Side-chain substitutions in a minibinder against BamE

The target is BamE from a Deltaproteobacteria bacterium, a factor in outer membrane protein assembly. Its binding site is formed mostly of β-strands, which present aromatic, aliphatic and charged side chains as well as backbone groups available for hydrogen bonding.

Target sequence: MRGSAFLTAAIVAAIGTSDAWAARARPEKVPVSKAFRAELVKPGETQSSELAGILGKPYRRVQETAHHEFYFYDLGEGATMDATVSVRSGVVEYVSYLCSESLSDVRQKFAGETAVNRALTTEGAGLTSTLQQVIYEGKGRGYIYEPKTFKVRACIAWAPGKKFDELSQ

Starting binder, 85 residues: MEELVRRFRELEDRLEALRARFSPAERRRLYARLTEAMGRFFKGLLPPGGPPYFFHFLIQVLPEPPQIAAVLDAIEEVLREAERE

Predicted structure:
Amino acid sequence: MRGSAFLTAAIVAAIGTSDAWAARARPEKVPVSKAFRAELVKPGETQSSELAGILGKPYRRVQETAHHEFYFYDLGEGATMDATVSVRSGVVEYVSYLCSESLSDVRQKFAGETAVNRALTTEGAGLTSTLQQVIYEGKGRGYIYEPKTFKVRACIAWAPGKKFDELSQ
Amino acid sequence: MEELVRRFRELEDRLEALRARFSPAERRRLYARLTEAMGRFFKGLLPPGGPPYFFHFLIQVLPEPPQIAAVLDAIEEVLREAERE
Repeated sequence: MRGSAFLTAAIVAAIGTSDAWAARARPEKVPVSKAFRAELVKPGETQSSELAGILGKPYRRVQETAHHEFYFYDLGEGATMDATVSVRSGVVEYVSYLCSESLSDVRQKFAGETAVNRALTTEGAGLTSTLQQVIYEGKGRGYIYEPKTFKVRACIAWAPGKKFDELSQ
Repeated sequence: MEELVRRFRELEDRLEALRARFSPAERRRLYARLTEAMGRFFKGLLPPGGPPYFFHFLIQVLPEPPQIAAVLDAIEEVLREAERE
């Protein structure tokens, strides 16, 4: 399990906003199992017909182009997961989901792999925030993290060996 | 946070209604306007762009609720203009 910012946010949200859910004796750590299931999707291999068994029903499907359909999933507690599916082959090509783990764990996991870092600076409402994106193209994995805390906030996966910058093709 | 996610999902519904009545050319122009509006908030390399849905995940990872709200405001402005066209 890659841990997630979503797990942390889910625990807080479940305590603060879903007290009725806790009163029904539902463990707040159940959403972790849905985040775990997100990692069972193997871009480049998993067929869209398999997704319901892994992730359940999508809350939205959108065929954006003749070539790609997007599936949107609610992992619980405000988090979503996206899967991009080739219309022609039915293969999942790309997924993104909220996750939380330390950057040091990510770096240890991919020790020896070439990493490309890019800054992702956002501005709005008089605020400026900088996140970092690290890409391991040989493994088809990407992470968005906070540089001050080294907390990973998002996980991205695609078929190993495919270029990240070519995923929108 | 949950309210902003719900707001984003409502904007997704409005975008889908526009897509349903737009031609492919109108959709491409709408997407370009959405990408431009969102791009005002992002400095640096973004993940390669598909349609604006492709980046909805990134809106949820922004660290500050006022920044999220500002992005949603920009998206809504584009949708309001498109709904009048």

All structures and binding changes described here are computational predictions, not observations. Substitutions are always in the binder, and each trial is compared with the baseline, the best design up to that point.

Trial 1 makes Phe41→His + His56→Arg. Phe41, in helix 2, pairs its backbone with target Glu123 and packs on Gly124; His56, in helix 3, contacts target Thr80, Phe72 and Asp82. The pair leaves the predicted hold on the target about as it was, and is not retained. His41 preserves the backbone pairing, and Arg56 forms a salt bridge with target Asp82. Loss of the bridge from binder Glu12 to target Arg60 may offset that gain.

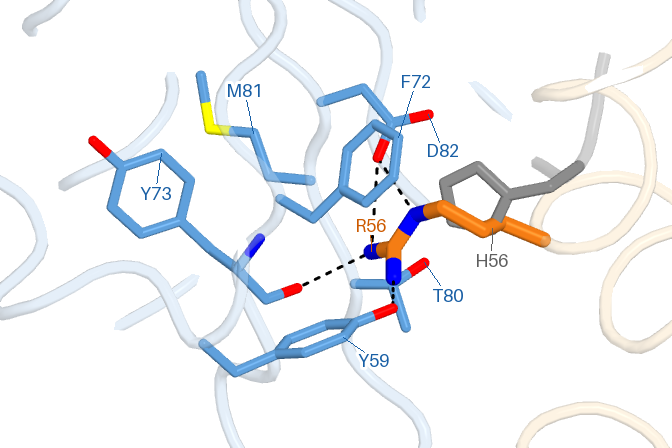
His56→Arg near target Tyr59, Phe72 and Asp82, with the old side chain gray, the new one orange and target residues blue. Only one of the repeated predictions is pictured each time, with dashes for its possible hydrogen bonds; the discussion ignores those that don't recur across predictions.

Trial 2 makes Glu12→Lys + Phe41→Tyr. Glu12, in helix 1, hydrogen-bonds to target Tyr59 and bridges to Arg60, while Phe41 lies against target Glu123 and Gly124. This combination is expected to lower affinity sharply, and the baseline stands. No reliable binding arrangement emerges. Placing lysine opposite a positively charged arginine is a plausible cause, although Tyr41 may contribute.

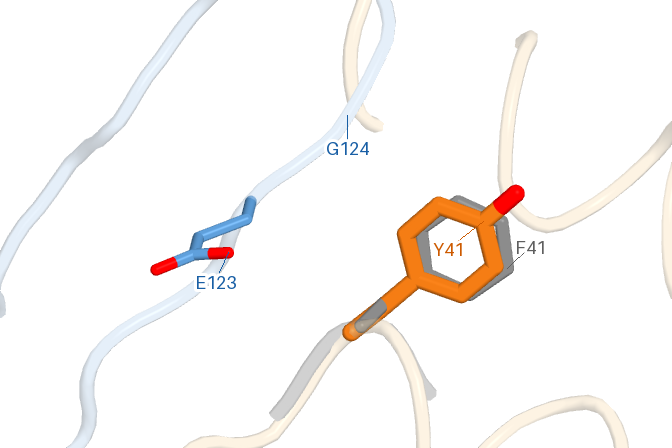
Phe41→Tyr beside target Glu123 and Gly124, overlaid on the baseline pose.

Trial 3 makes Val5→Tyr + Phe54→Tyr. Val5, in helix 1, only grazes target Gly78, and Phe54, in helix 3, has no lasting target contact. With both tyrosines in place, the binder is predicted to outbind the baseline, and it becomes the new one. Tyr5 hydrogen-bonds to target Asp74, and Tyr54 packs on target Val62 and Phe72. Engaging two underused positions apparently outweighs a lost salt bridge between binder Arg19 and target Glu64.

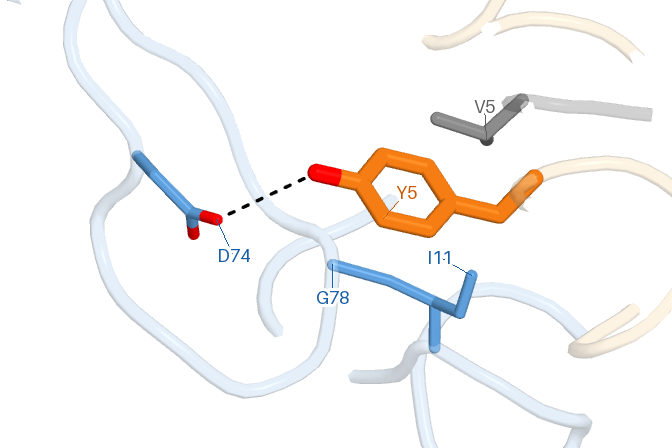
Val5→Tyr with target Ile11, Asp74 and Gly78.

Trial 4 makes Arg9→Val + Asp13→Phe + Glu64→Ile. In helix 1, Arg9 rests on target Tyr59 near the like-charged Arg60, with which Asp13 forms a salt bridge; the binder's loop residue Glu64 touches target Leu127. According to the model, the set probably impairs binding severely, and it is discarded. The complex cannot be placed with confidence. Two hydrophobic groups now face a charged patch, which may be the problem.

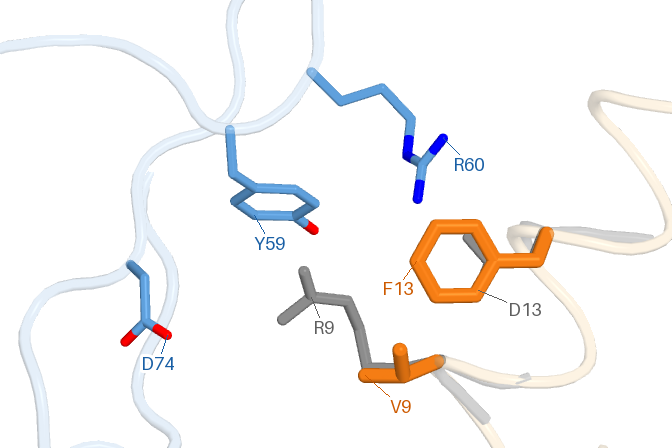
Arg9→Val + Asp13→Phe near target Tyr59, Arg60 and Asp74, overlaid on the baseline pose.

Trial 5 makes Lys43→Tyr + Ile59→Glu. Loop residue Lys43 pairs its backbone with target Thr121 and bridges to Glu123; Ile59, in helix 3, packs on target Leu98 and makes a backbone hydrogen bond to Arg153. If these substitutions were made, predicted binding would be badly compromised, so the baseline stays. No dependable pose results. Removing a salt bridge and setting a carboxylate against leucine could each be costly.

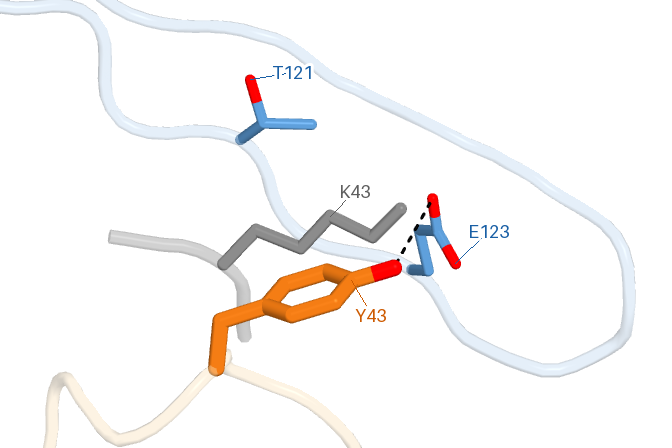
Lys43→Tyr beside target Thr121 and Glu123.

Trial 6 makes Pro51→Arg + Pro63→Met + Glu64→Pro, all in loops. Pro51 touches target Glu64 and Phe70, Pro63 touches target Ser129 and Leu131, and binder Glu64 touches target Leu127. The three leave the modelled hold much tighter and are carried forward. In a shifted pose, Arg51 bridges to target Glu64 and hydrogen-bonds to the backbone of Gln169. Met63 packs on target Thr122, Pro64 keeps the Leu127 contact, and binder Tyr53 gains a backbone hydrogen bond to target Glu64. The new charge pairing is an attractive explanation, but its share cannot be separated.

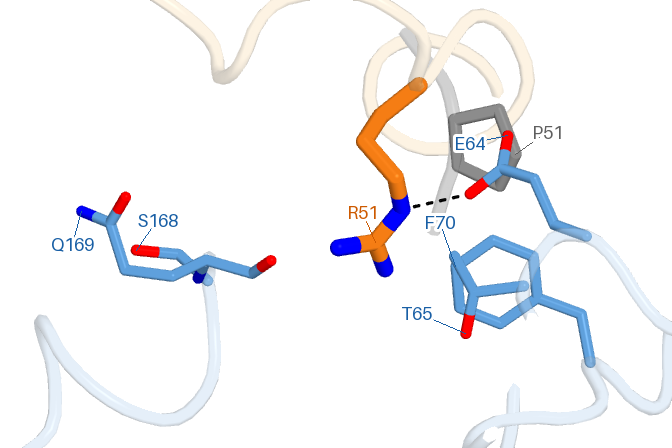
Pro51→Arg near target Glu64, Thr65 and Gln169, with the earlier binder overlaid on the new pose.

Trial 7 makes Glu12→Asn + Lys43→Arg, at residues that bridge to target Arg60 and Glu123, respectively. The pair is expected to reduce affinity greatly and is dropped. Arg43 keeps its bridge, but Asn12 instead hydrogen-bonds to target Asp19, and the shifted binder loses the salt bridge made by Arg51. Neutralizing position 12 may loosen helix 1 from its basic partner.

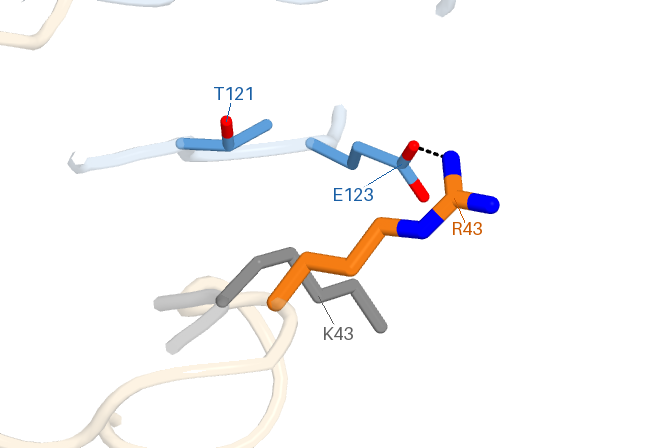
Lys43→Arg beside target Thr121 and Glu123, with the earlier binder overlaid on the new pose.

Trial 8 makes Glu12→Ile + Arg51→Ala + Leu58→Ala. The first two bridge to target Arg60 and Glu64, while Leu58, in helix 3, only brushes target Ile144. With these in place, the binder appears in the model to fall far short of the baseline, which is kept. The pose moves, leaving Ile12 without a stable partner, Ala51 on target Phe70 and Ala58 on target Ile11. The loss of two salt bridges is the likeliest reason.

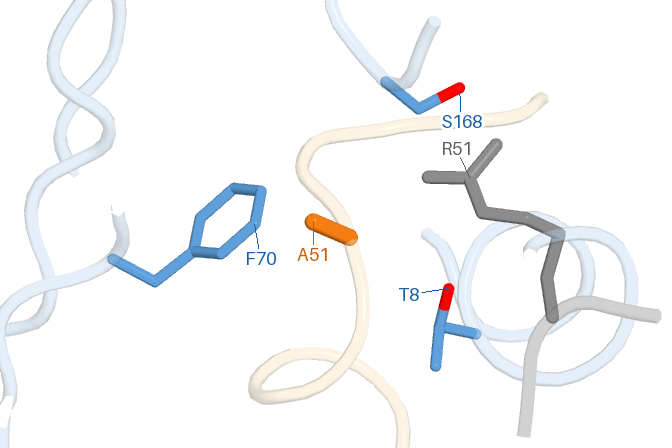
Arg51→Ala with target Thr8, Phe70 and Ser168, the earlier binder overlaid on the new pose.

Trial 9 makes Tyr31→Met + Lys43→Arg. Tyr31, in helix 2, has marginal contact with target Glu64, and Lys43 engages target Thr121 and Glu123. The calculation suggests that the pair probably impairs binding, and it is not adopted. Although the pose shifts, both new residues reproduce the old contacts, which therefore do not explain the result.

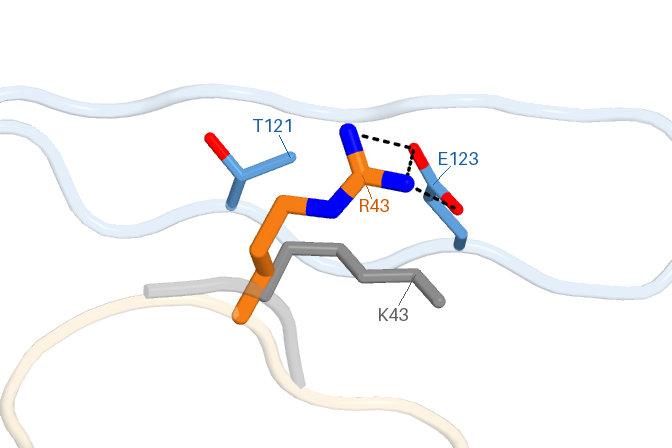
Lys43→Arg with target Thr121 and Glu123.

Trial 10 makes Arg9→Asn + Glu12→Lys + Leu62→Asn. Arg9 now contacts target Tyr59 and bridges to Asp74, and Glu12 bridges to target Arg60. Leu62, in helix 3, packs on target Leu120, Thr122 and Leu131, with a backbone hydrogen bond to Ser129. Were these made, computed binding would be heavily compromised; the baseline is unchanged. No credible pose is found, perhaps because helix 1 loses charge complementarity while a polar amide enters a largely hydrophobic patch.

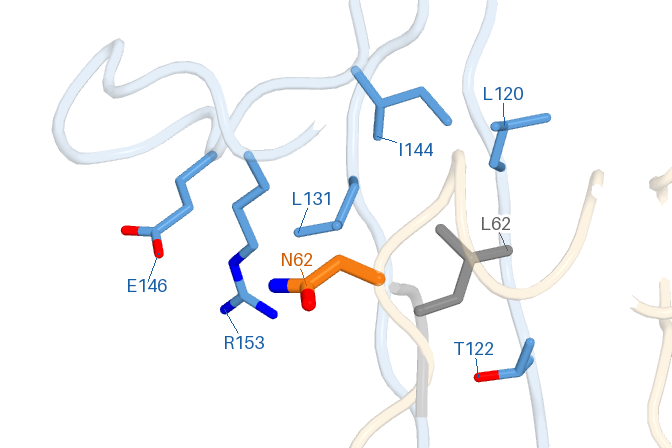
Leu62→Asn near target Leu120, Thr122 and Leu131, overlaid on the baseline pose.

Trial 11 makes Leu45→Ile + Arg51→Tyr. Loop residue Leu45 lightly touches target Leu120, and Arg51 contacts target Glu64, Thr65 and Gln169. The pair leaves the predicted hold looser and is set aside. In a shifted pose, Ile45 packs on target Leu120 and Tyr51 on target Val62, Glu64 and Phe70. This packing seems not to repay the loss of the Arg51 salt bridge and the backbone hydrogen bond from binder Tyr53.

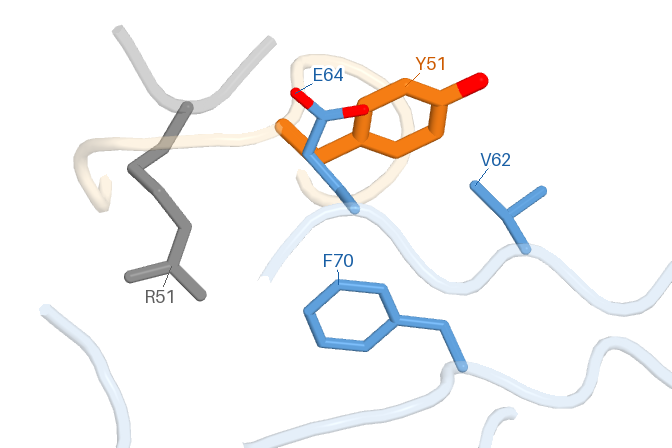
Arg51→Tyr near target Val62, Glu64 and Phe70, with the earlier binder overlaid on the new pose.

Trial 12 makes Gly44→Lys + Met63→Gly, both in loops. Gly44 has no persistent target contact, and Met63 packs on target Thr122. These are expected to lower affinity substantially and are not kept. Lys44 reaches target Ala119, Gly63 scarcely meets target Ser129, and binder Arg51 loses its salt bridge and hydrogen bond as the pose moves. Removing one glycine and adding another may alter loop conformations, besides sacrificing the methionine packing.

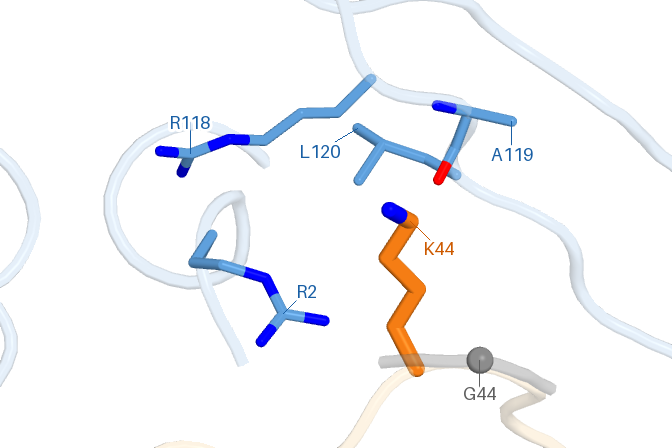
Gly44→Lys near target Arg118, Ala119 and Leu120, with the earlier binder overlaid on the new pose.

Trial 13 makes Arg9→Lys + Phe57→Met + Leu58→Phe. Arg9 engages target Tyr59 and Asp74; in helix 3, Phe57 packs on target Ser96, Tyr97, Leu98 and Ala154, and Leu58 skims target Ile144. So modified, the binder is predicted to underperform the baseline by a wide margin and is passed over. Lys9 keeps the salt bridge but not the hydrogen bond to target Tyr59, Met57 keeps the same neighbors, and Phe58 packs on target Ile144 and Ile156. Reshaping helix 3 may drive the accompanying shift, which costs binder Tyr53 its backbone hydrogen bond.

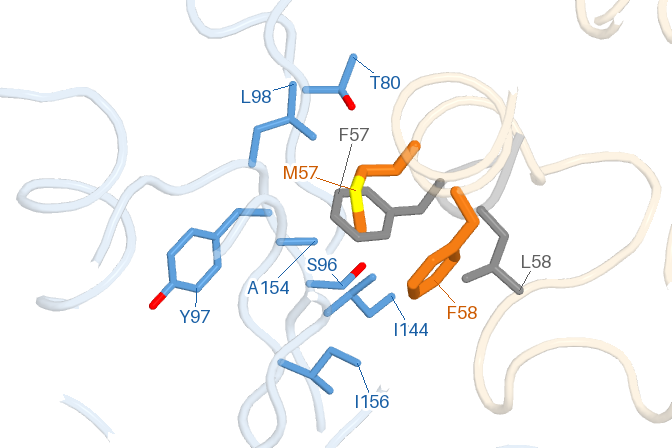
Phe57→Met + Leu58→Phe near target Tyr97, Leu98, Ile144 and Ile156.

Trial 14 makes Tyr31→Ala + Lys43→Glu + Phe57→Met. Tyr31 just reaches target Glu64, Lys43 engages target Thr121 and Glu123, and Phe57 covers target Ser96 to Leu98 and Ala154. In the model, the set probably weakens binding drastically, and the baseline remains. The binder adopts a different pose, with Ala31 on target Gly3 and Ser4, Glu43 disengaged, and Met57 touching only target Ser96 and Ala154. Repulsion between Glu43 and target Glu123 is a reasonable suspect.

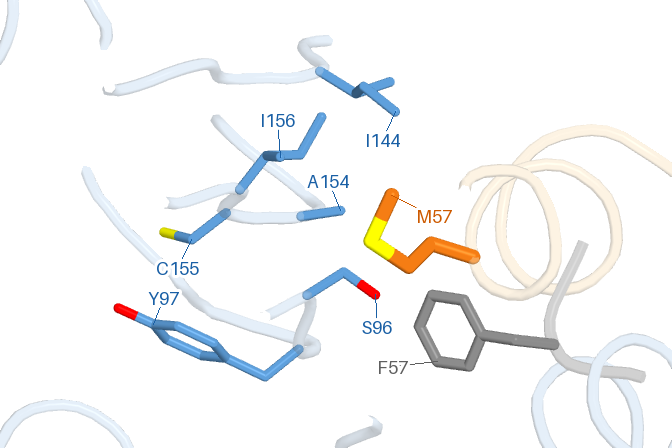
Phe57→Met near target Ser96, Tyr97 and Ala154, with the earlier binder overlaid on the new pose.

Trial 15 makes Arg51→Pro + Tyr54→Phe + Pro64→Glu, restoring three starting residues. Arg51 bridges to target Glu64, Tyr54 now packs on target Ser168, and Pro64 on target Leu127. If these reversions were made, predicted binding would be greatly compromised, so they are rejected. The pose shifts, and Pro51 and Phe54 lack stable contacts, although binder Glu64 still meets target Leu127. Met63 alone evidently cannot sustain the earlier gain in this setting.

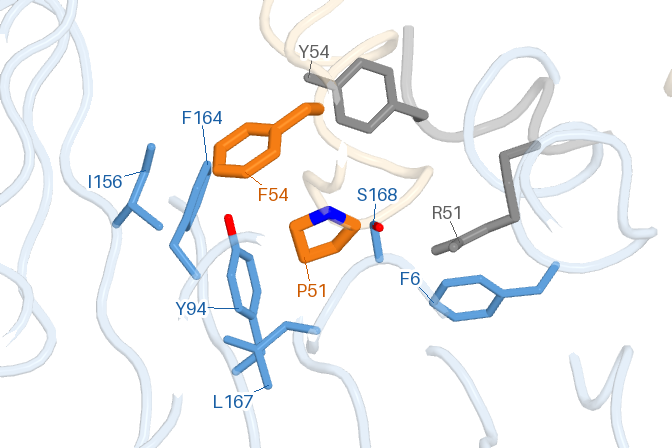
Arg51→Pro + Tyr54→Phe near target Phe164, Leu167 and Ser168, with the earlier binder overlaid on the new pose.

The best design overall comes from trial 6 and carries Val5→Tyr + Pro51→Arg + Phe54→Tyr + Pro63→Met + Glu64→Pro. Its interface is modelled with confidence, and it is predicted to bind far better than the starting design.

Final binder: MEELYRRFRELEDRLEALRARFSPAERRRLYARLTEAMGRFFKGLLPPGGRPYYFHFLIQVLMPPPQIAAVLDAIEEVLREAERE

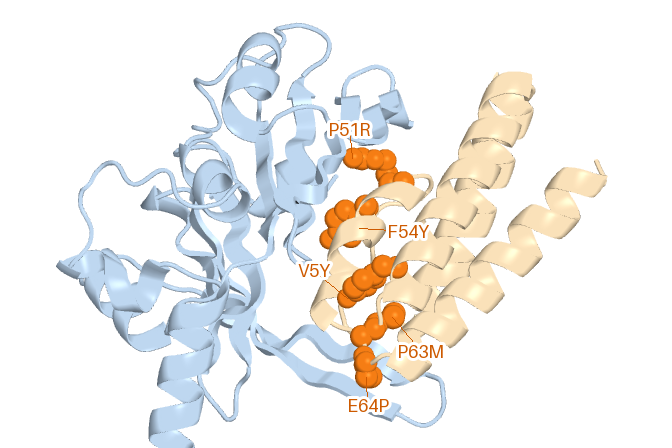
The final complex, with the target pale blue, the binder pale orange and side chains that differ from the start as orange spheres.

No substitution is tested alone, so preferences at single positions remain inferences. The predictions favor matched charges: binder Glu12 and Asp13 against target Arg60, Arg9 against target Asp74, Lys43 against target Glu123, and Arg51 against target Glu64. They also favor aromatic and aliphatic packing, with binder Tyr53 on target Val62, Phe70 and Phe72, Phe57 on target Tyr97 and Leu98, and Leu62 on target Leu120 and Leu131. Backbone pairing from binder residues 41 and 43 and hydrogen bonds from binder Gln67 hold the target segment from Thr121 to Leu127, where binder Met63 and Pro64 also pack. The predictions argue against neutralizing or reversing the paired charges, putting polar groups at binder positions 59 and 62, and trading a salt bridge for extra packing. Even variants that swap lysine and arginine fare worse in the combinations tried, so conserving charge does not guarantee the same predicted affinity.